# Redesigning a minibinder against a DUF3368 domain-containing protein

The target in this study was a DUF3368 domain-containing protein. Its binding site centered on a loop and the helix that follows it near the C-terminus, with neighboring helices adding a mix of charged and hydrophobic side chains.

Target sequence: MIVSDASPLIYLAKAGKLYLLREMFGKVLTEEEVKRETIDRGKEESAPDASVIEDAVNAGWIEVAKVEEEKSFSGIHKGEGNTILLAKKHKCLVLIDEEDGREVARAVGLKVRGCLYVLKNAVEKGLMSKDGAIRTLDEMIEDGFRISTRIYVKFLEEMKR

The starting design was an 83-residue minibinder that met this site with two helices and the long loop between them.

Starting binder sequence: SKEAEIAELEARIAELRGQLLELADIEVAKAAARGLDLPPPSQEKDPYDEDYAEGYDPELLQQAIAIIKQVSALNERIDELEQ

Backbone model:
């Protein structure tokens, strides 16, 4: 079981790879503020990723939860902060791609990962090929996923046999 | 011959991979000019723990993606020749 911020849900859904989270982690929790950002806002814009994420919620393997008491964290958005609090409650891995959110998550004692880990771990588990992981990352970048060239090259080197 | 064609394709792939590494070096140099010290590309660091976007330059990244698409196409041609 894991808790996910908006970015991993959006980009994996856009790439047709949201199912990897189910296969790798079973149940995915997301916070109510993240649901508004991904499903509700995306449906207003007719974004196809919003429908994919909503289907996962309706199927029951993505669960929307609400934090009991919200806290403000300096330098990060409400959705990221609520995601961190939810993951702390459940003492589980959190998926966050943005560094400011990852820094806060680490500071409160959480294990934090992002989309690159999902792709690498999917390859290691035999859920996708190395070439498939590269194509998926390229699609995510085309859809707006921000990654430095240095990290992109490093990921590609790790996908070599 | 098939062997000669495969060798030519492999040489082109090696050149493209060299260009890919040069793009990563250019990114590090550009970041340094802005006062951001990124690790050299040869430094070992877990990419899953790193700031994904530190030093982000969309033009360099698009060039890197274009190179990888060419490498993928050449590898597919080699696979076809080896069957």
């Amino acid at each position: 079981m894991i808790v996910s911020d908006a970015s991993p849900l959006i980009y994996l859904a856009k790439a047709g790879k949201l199912y990897l989270l189910r296969e790798m982690f079973g149940k995915v929790l997301t916070e109510e503020e993240v649901k508004r950002e991904t499903i509700d806002r995306g449906k207003e814009e007719s974004a196809p990723d919003a429908s994919v994420i909503e289907d996962a919620v309706n199927a029951g393997w993505i669960e929307v939860a609400k934090v009991e008491e919200e806290k403000s964290f300096s330098g990060i958005h409400k959705g990221e902060g609520n995601t961190i609090l939810l993951a702390k409650k459940h003492k589980c891995l959190v998926l966050i791609d943005e560094e400011d959110g990852r820094e806060v998550a680490r500071a409160v004692g959480l294990k934090v990962r992002g989309c690159l880990y999902v792709l690498k771990n999917a390859v290691e588990k035999g859920l996708m090929s190395k070439d498939g992981a590269i194509r998926t990352l390229d699609e995510m970048i085309e859809d707006g996923f921000r990654i430095s060239t240095r990290i992109y090259v490093k990921f590609l080197e790790e996908m070599k046999r | 011959s098939k062997e000669a064609e495969i060798a030519e394709l492999e040489a082109r792939i090696a050149e493209l991979r060299g260009q890919l590494l040069e793009l990563a070096d250019i990114e590090v140099a550009k970041a340094a000019a802005r006062g951001l010290d990124l690790p050299p590309p040869s430094q070992e660091k877990d990419p899953y723990d790193e700031d994904y976007a530190e030093g982000y330059d969309p033009e360099l990244l698009q060039q890197a993606i274009a190179i990888i698409k060419q490498v993928s196409a050449l590898n597919e041609r080699i696979d076809e020749l080896e069957q």

All structures and binding effects described here came from computation, not from experiment. Each variant was built from and compared with the best design at the time, called the parent sequence. Residues numbered up to 83 below belong to the binder, and those with higher numbers belong to the target.

## E27L

Glu27, in the binder's first helix, lay against target Ser148 and Thr149 and hydrogen-bonded to the backbone of Thr149 and Arg150. As a result of E27L, predicted affinity decreased sharply.

No reliable binding pose emerged. Thr149 and Arg150 begin a target helix, where exposed backbone NH groups tend to welcome a negatively charged acceptor. Leucine cannot accept those bonds, so the change probably removed an anchor.

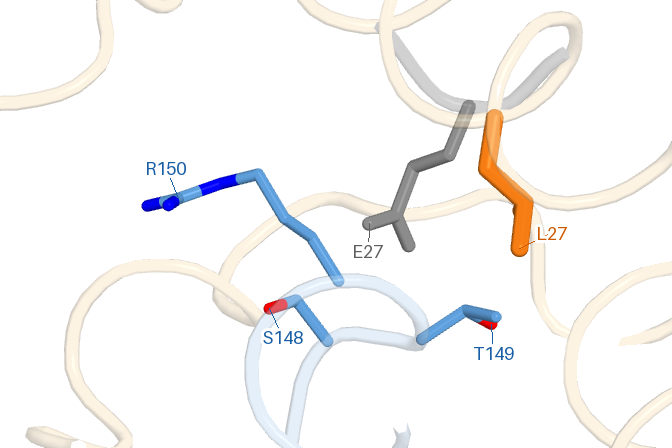
E27L laid onto the parent's pose, with the old side chain in gray, the new one in orange, and target Ser148, Thr149 and Arg150 in blue. The close-ups each come from a single predicted structure, whose polar contacts are dashed; some don't hold up in repeat predictions, and the text doesn't count them.

## E27D

E27D kept the negative charge but shortened the side chain that reached the target backbone at Thr149 and Arg150. For binding to the target, the change was predicted to be strongly detrimental.

Again, the binder could not be placed with confidence. Charge alone was apparently insufficient, and aspartate, one methylene shorter, may have been unable to span the gap.

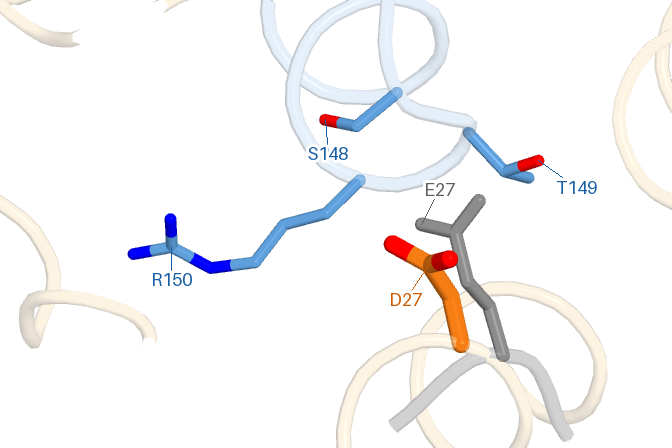
E27D beside target Ser148, Thr149 and Arg150.

## E50Y + Y52A + Y56W

These changes all fell in the binder's loop. Glu50 formed a salt bridge with target Arg150 and touched Ile151. Tyr52 nestled among Asp97, Gly114, Leu116 and Phe145, and Tyr56 rested on Arg146 and Ile147. Engineered into the parent sequence, the three mutations preserved predicted binding, and the parent was retained.

Ala52 lost the ring's contacts but kept the backbone hydrogen bonds to Ser148, while Trp56 met the same partners as Tyr56. Tyr50 reached Leu116 and Ile151 and hydrogen-bonded to Glu158, so one new ring may have compensated for the loss of another.

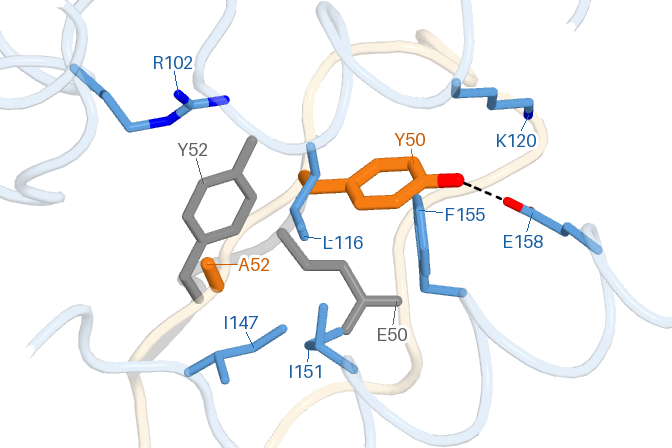
Y52A and E50Y among target residues including Arg102, Leu116, Ile151 and Glu158.

## V28E + Y52K + A64Y

Val28 in the first helix only grazed target Arg150, Tyr52 occupied the patch around Leu116, and Ala64 in the second helix touched Tyr152. As a result of V28E + Y52K + A64Y, computed affinity fell steeply.

The variant had no dependable pose. A lysine in a partly hydrophobic patch or crowding at position 64 could have been responsible, but the three effects could not be separated.

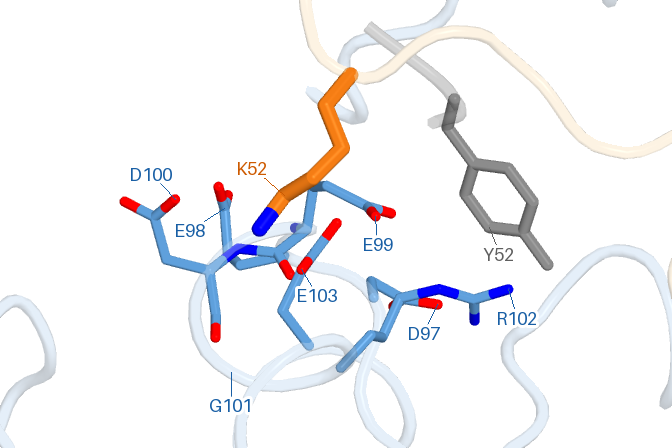
Y52K laid onto the parent's pose, near the target stretch from Asp97 to Glu103.

## P39I

Pro39, in the binder's loop, leaned on target Arg150. For modelled binding, P39I was neutral, and it was not carried forward.

Ile39 made no persistent contact with the target. Elsewhere, binder Arg17 left the like-charged Lys160 and hydrogen-bonded to the backbone of Arg161. The proline's contact seemed dispensable, or else was offset by this shift.

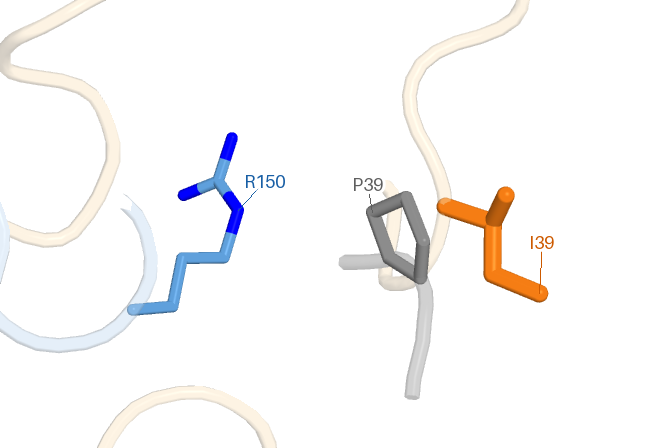
P39I shown with target Arg150.

## I65Y

Ile65, in the second helix, sat against target Ile141 and Tyr152. Introduced into the parent sequence, I65Y left predicted binding about the same and was not adopted.

Tyr65 instead contacted Asp138 and Glu142, forming a hydrogen bond with the latter, and binder Asp51 gained salt bridges to Arg102 and Arg106. The new polar contacts may have roughly balanced the lost hydrophobic ones.

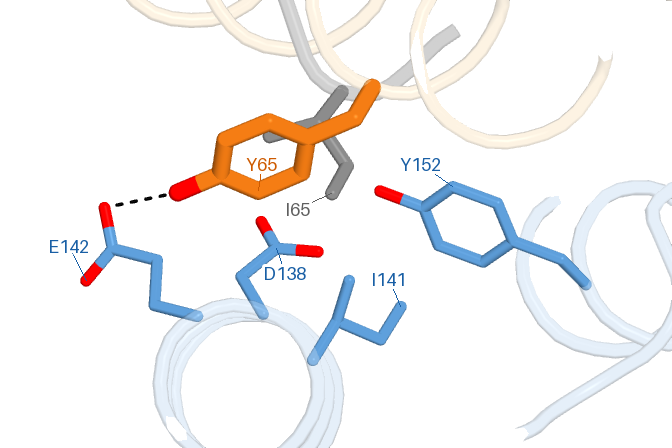
I65Y with target Asp138, Ile141, Glu142 and Tyr152.

## E50F

E50F put an aromatic ring in place of the loop glutamate that paired with target Arg150 and touched Ile151. Following this change, predicted affinity held, and the parent sequence stayed as it was.

Phe50 kept the Ile151 contact without the salt bridge. This suggested that the charge pair contributed little overall, as is common for salt bridges exposed to water.

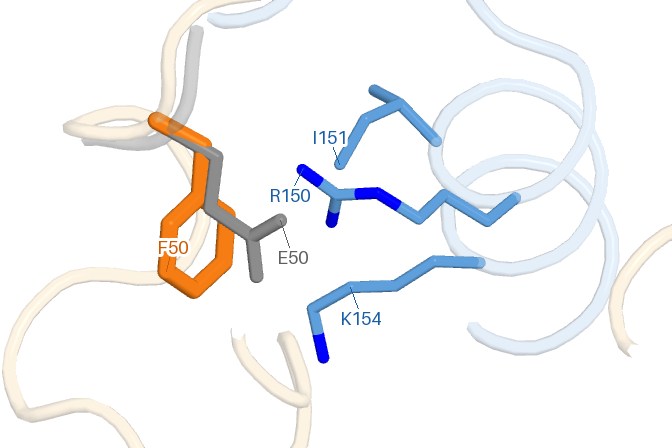
E50F near target Arg150, Ile151 and Lys154.

## E27T

E27T placed a small hydroxyl-bearing residue where Glu27 had bonded to the backbone of target Thr149 and Arg150. For binding, it was computed to be severely detrimental.

Thr27 still touched Thr149 but made neither hydrogen bond, and binder Tyr52 lost a backbone bond to Ser148. Threonine probably lacked both the reach and the charge suited to the start of the target helix.

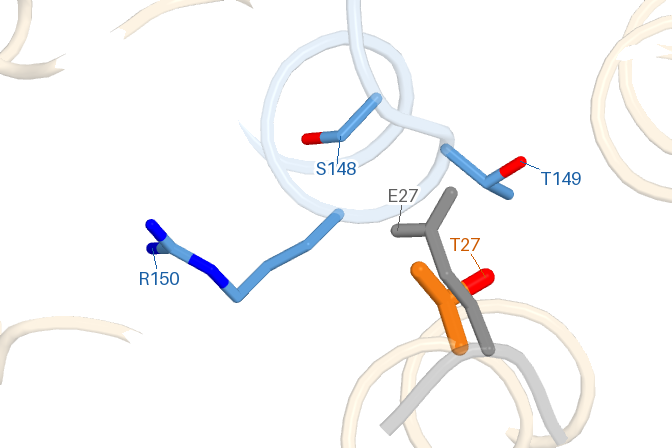
E27T next to target Ser148, Thr149 and Arg150.

## D49G

Asp49, in the binder's loop, made only glancing contact with target Arg102 and Arg106. Engineered into the parent sequence, the D49G mutation tightened predicted binding, and this variant became the new parent.

The Gly49 backbone hydrogen-bonded to Arg106. Other loop contacts shifted too: Pro41 settled against Arg150 and Val153, and Glu44 took over from Glu50 as the salt-bridge partner of Arg150. Glycine allows backbone angles that other residues disfavor, which may have let the loop fit more closely.

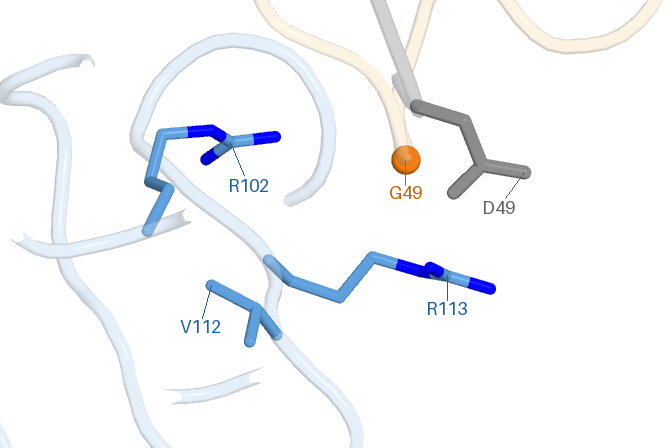
D49G with target Arg102, Val112 and Arg113.

## E27F + Y52L + E54L

In the new parent, Glu27 still held the target backbone, while Tyr52 hydrogen-bonded to Asp97 and touched Arg102, Leu116, Phe145 and Ile151. Loop residue Glu54 brushed Glu99, Ser148 and Arg150. As a result of the three changes, predicted affinity decreased.

Phe27 lay along Ser148, Thr149 and Arg150 without hydrogen bonds. Leu52 kept only Ile151 and a backbone bond to Ser148, and Leu54 hardly engaged the target. The earlier variants made position 27 a likely culprit, though thinner packing at 52 may have contributed.

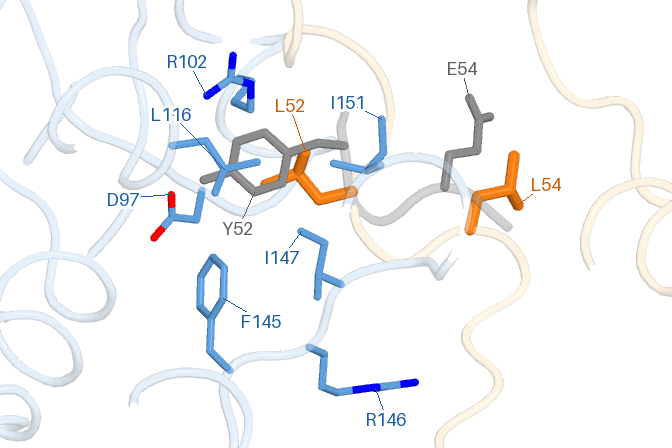
Y52L and E54L among target residues including Asp97, Arg102, Leu116, Phe145 and Ile151.

## E27Q + D51Q + A53N

This variant replaced the backbone-binding Glu27 with its amide and altered two loop residues. Asp51 had formed salt bridges with target Arg102 and Arg106, and Ala53 had touched Glu99 and Arg146. For predicted binding, the combination was highly detrimental.

Gln27 retained the hydrogen bonds to Thr149 and Arg150. Gln51 traded its salt bridges for a hydrogen bond to Arg150, and the Asn53 backbone bonded to Glu99. Losing negative charge at 27, 51 or both was a plausible cause, although no change was tested alone.

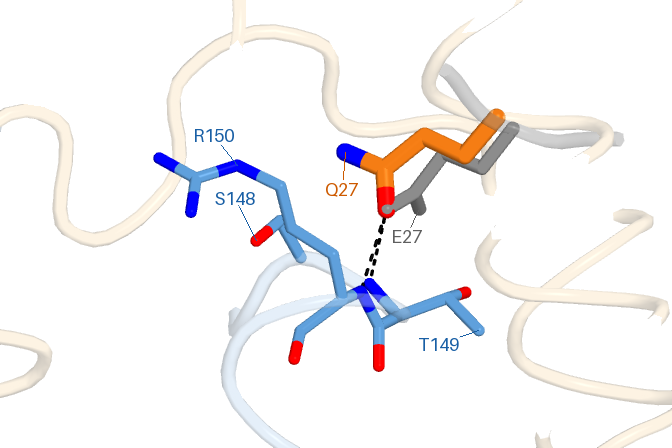
E27Q beside target Ser148, Thr149 and Arg150.

## L20M

Leu20, in the first helix, was by now only in faint contact with target Val153 and Leu156. Built into the parent sequence, L20M preserved computed binding and was not kept.

Met20 reached Leu156, but binder Pro39 lost a backbone hydrogen bond to Arg150 and Lys69 lost its salt bridge to Glu142. The gain and losses may have cancelled.

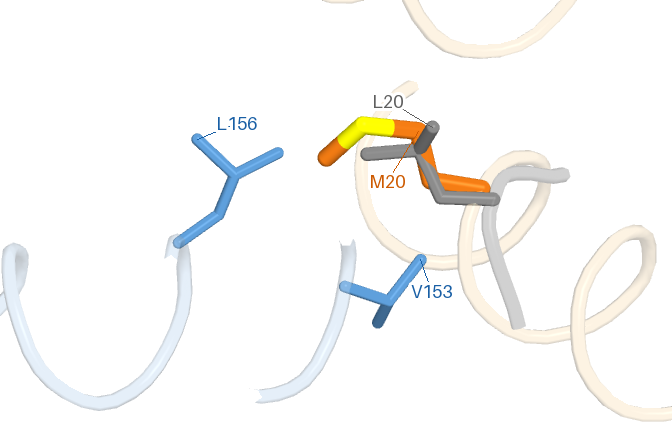
L20M with target Val153 and Leu156.

## E27Q + Y48N + Q62F

Here the change at the backbone-binding Glu27 came with different partners. Loop residue Tyr48 had lain among target Leu116, Tyr117, Lys120 and Phe155 and hydrogen-bonded to Glu158, while Gln62 in the second helix had skimmed Ile141. With all three changes, expected affinity dropped dramatically.

No trustworthy pose was found. Asparagine probably could not fill the space left by the Tyr48 ring, but E27Q had already appeared in another poor variant, so the cause remained uncertain.

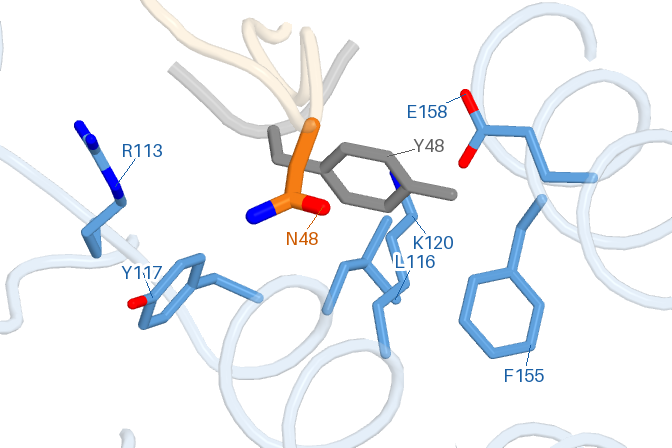
Y48N with target Arg113, Leu116, Tyr117, Lys120, Phe155 and Glu158.

## E44I

Glu44, in the binder's loop, formed a salt bridge with target Arg150 and touched Ile151. For binding to the target, E44I was predicted to be beneficial, and it joined D49G in the parent sequence.

Ile44 fitted against Arg150, Ile151 and Lys154, and its backbone hydrogen-bonded to Lys154. Arginine and lysine carry long hydrocarbon stems beneath their charged tips. Together with Ile151, these stems likely offered a nonpolar surface that was worth more than the salt bridge.

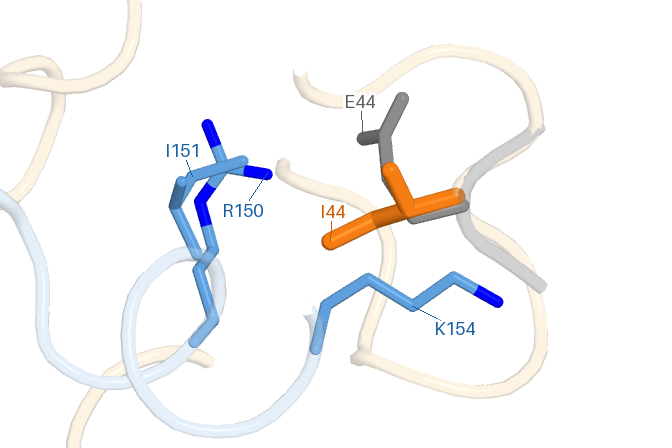
E44I alongside target Arg150, Ile151 and Lys154.

## I65W

In this parent, Ile65 of the second helix contacted target Asp138, Ile141 and Tyr152. Engineered into that sequence, the I65W mutation loosened predicted binding and was set aside.

Trp65 lay against Asp138 and Glu142, giving up the hydrophobic partners much as tyrosine had. Unlike tyrosine, it made no hydrogen bond to Glu142 in return. That might explain the difference, though the two were tested in different parents.

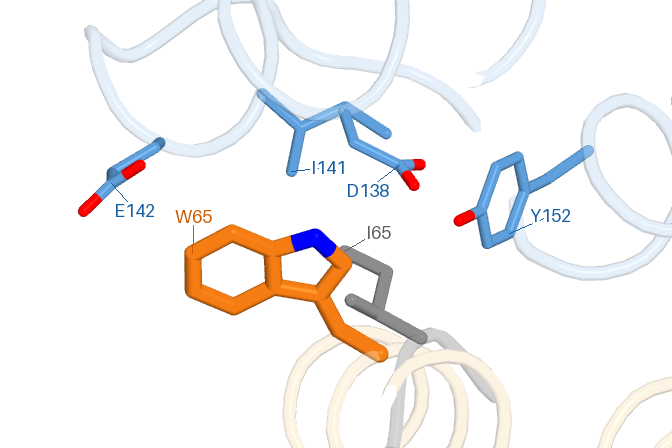
I65W with target Asp138, Ile141, Glu142 and Tyr152.

## E54S + L61R + I65V

Loop residue Glu54 scarcely met target Glu99, Ser148 and Arg150. In the second helix, Leu61 rested on Ile141, Ile147 and Tyr152, and Ile65 on Asp138, Ile141 and Tyr152. As a result of E54S + L61R + I65V, predicted affinity increased, and all three changes were kept.

Arg61 hydrogen-bonded to the backbone of Ile141 and touched Gly144, while Ser54 and Val65 made only marginal contacts. In the first helix, Arg17, Leu20 and Ala24 gained contacts with Leu156, Tyr152 and Thr149, respectively. The helices may have reseated more favorably, but no single change could be credited.

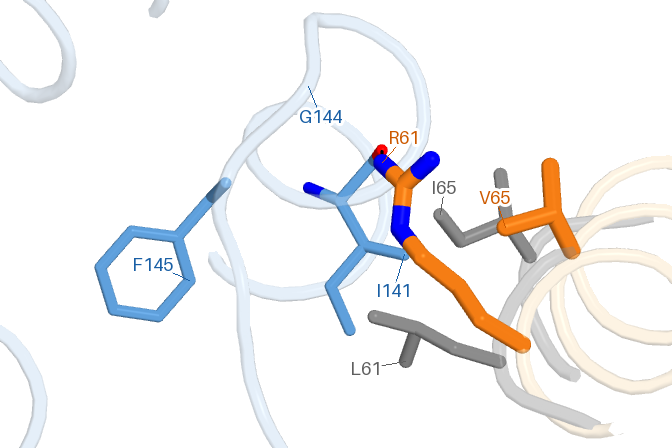
L61R and I65V, with the previous binder laid onto the new pose, near target Ile141, Gly144 and Phe145.

## The final design: E44I + D49G + E54S + L61R + I65V

That variant was the best overall. Its predicted binding was far better than that of the starting design, and its interface was modelled with confidence.

Final binder sequence: SKEAEIAELEARIAELRGQLLELADIEVAKAAARGLDLPPPSQIKDPYGEDYASGYDPELRQQAVAIIKQVSALNERIDELEQ

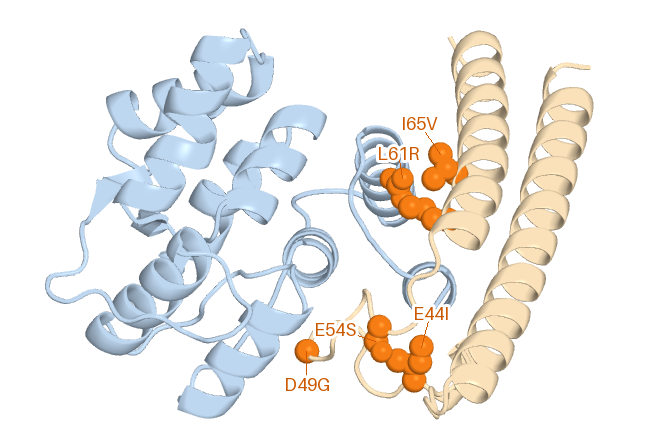
The whole final complex, with the target in pale blue, the binder in pale orange and the side chains that differ from the start as orange spheres.

## What this target wants from a binder

Above all, the predictions favored glutamate at binder position 27, long enough to place a negative charge against the backbone of target Thr149 and Arg150. Every variant that replaced it fared worse.

In the loop, they favored glycine at 49 and hydrophobic isoleucine at 44, facing Arg150, Ile151 and Lys154. Tyr48 and Tyr52 covered the patch around Leu116 and looked worth keeping, although neither was changed alone and Ala52 was tolerated alongside Tyr50 and Trp56. Positions 20, 39 and 50 accepted the substitutions tried.

On the second helix, the preferred combination had arginine at 61, bonding to the Ile141 backbone, and a small valine at 65, together with serine at loop position 54. The predictions argued against short or nonpolar residues at 27 and tryptophan at 65 and, more tentatively, against removing the ring at 48 or the negative charge at 51.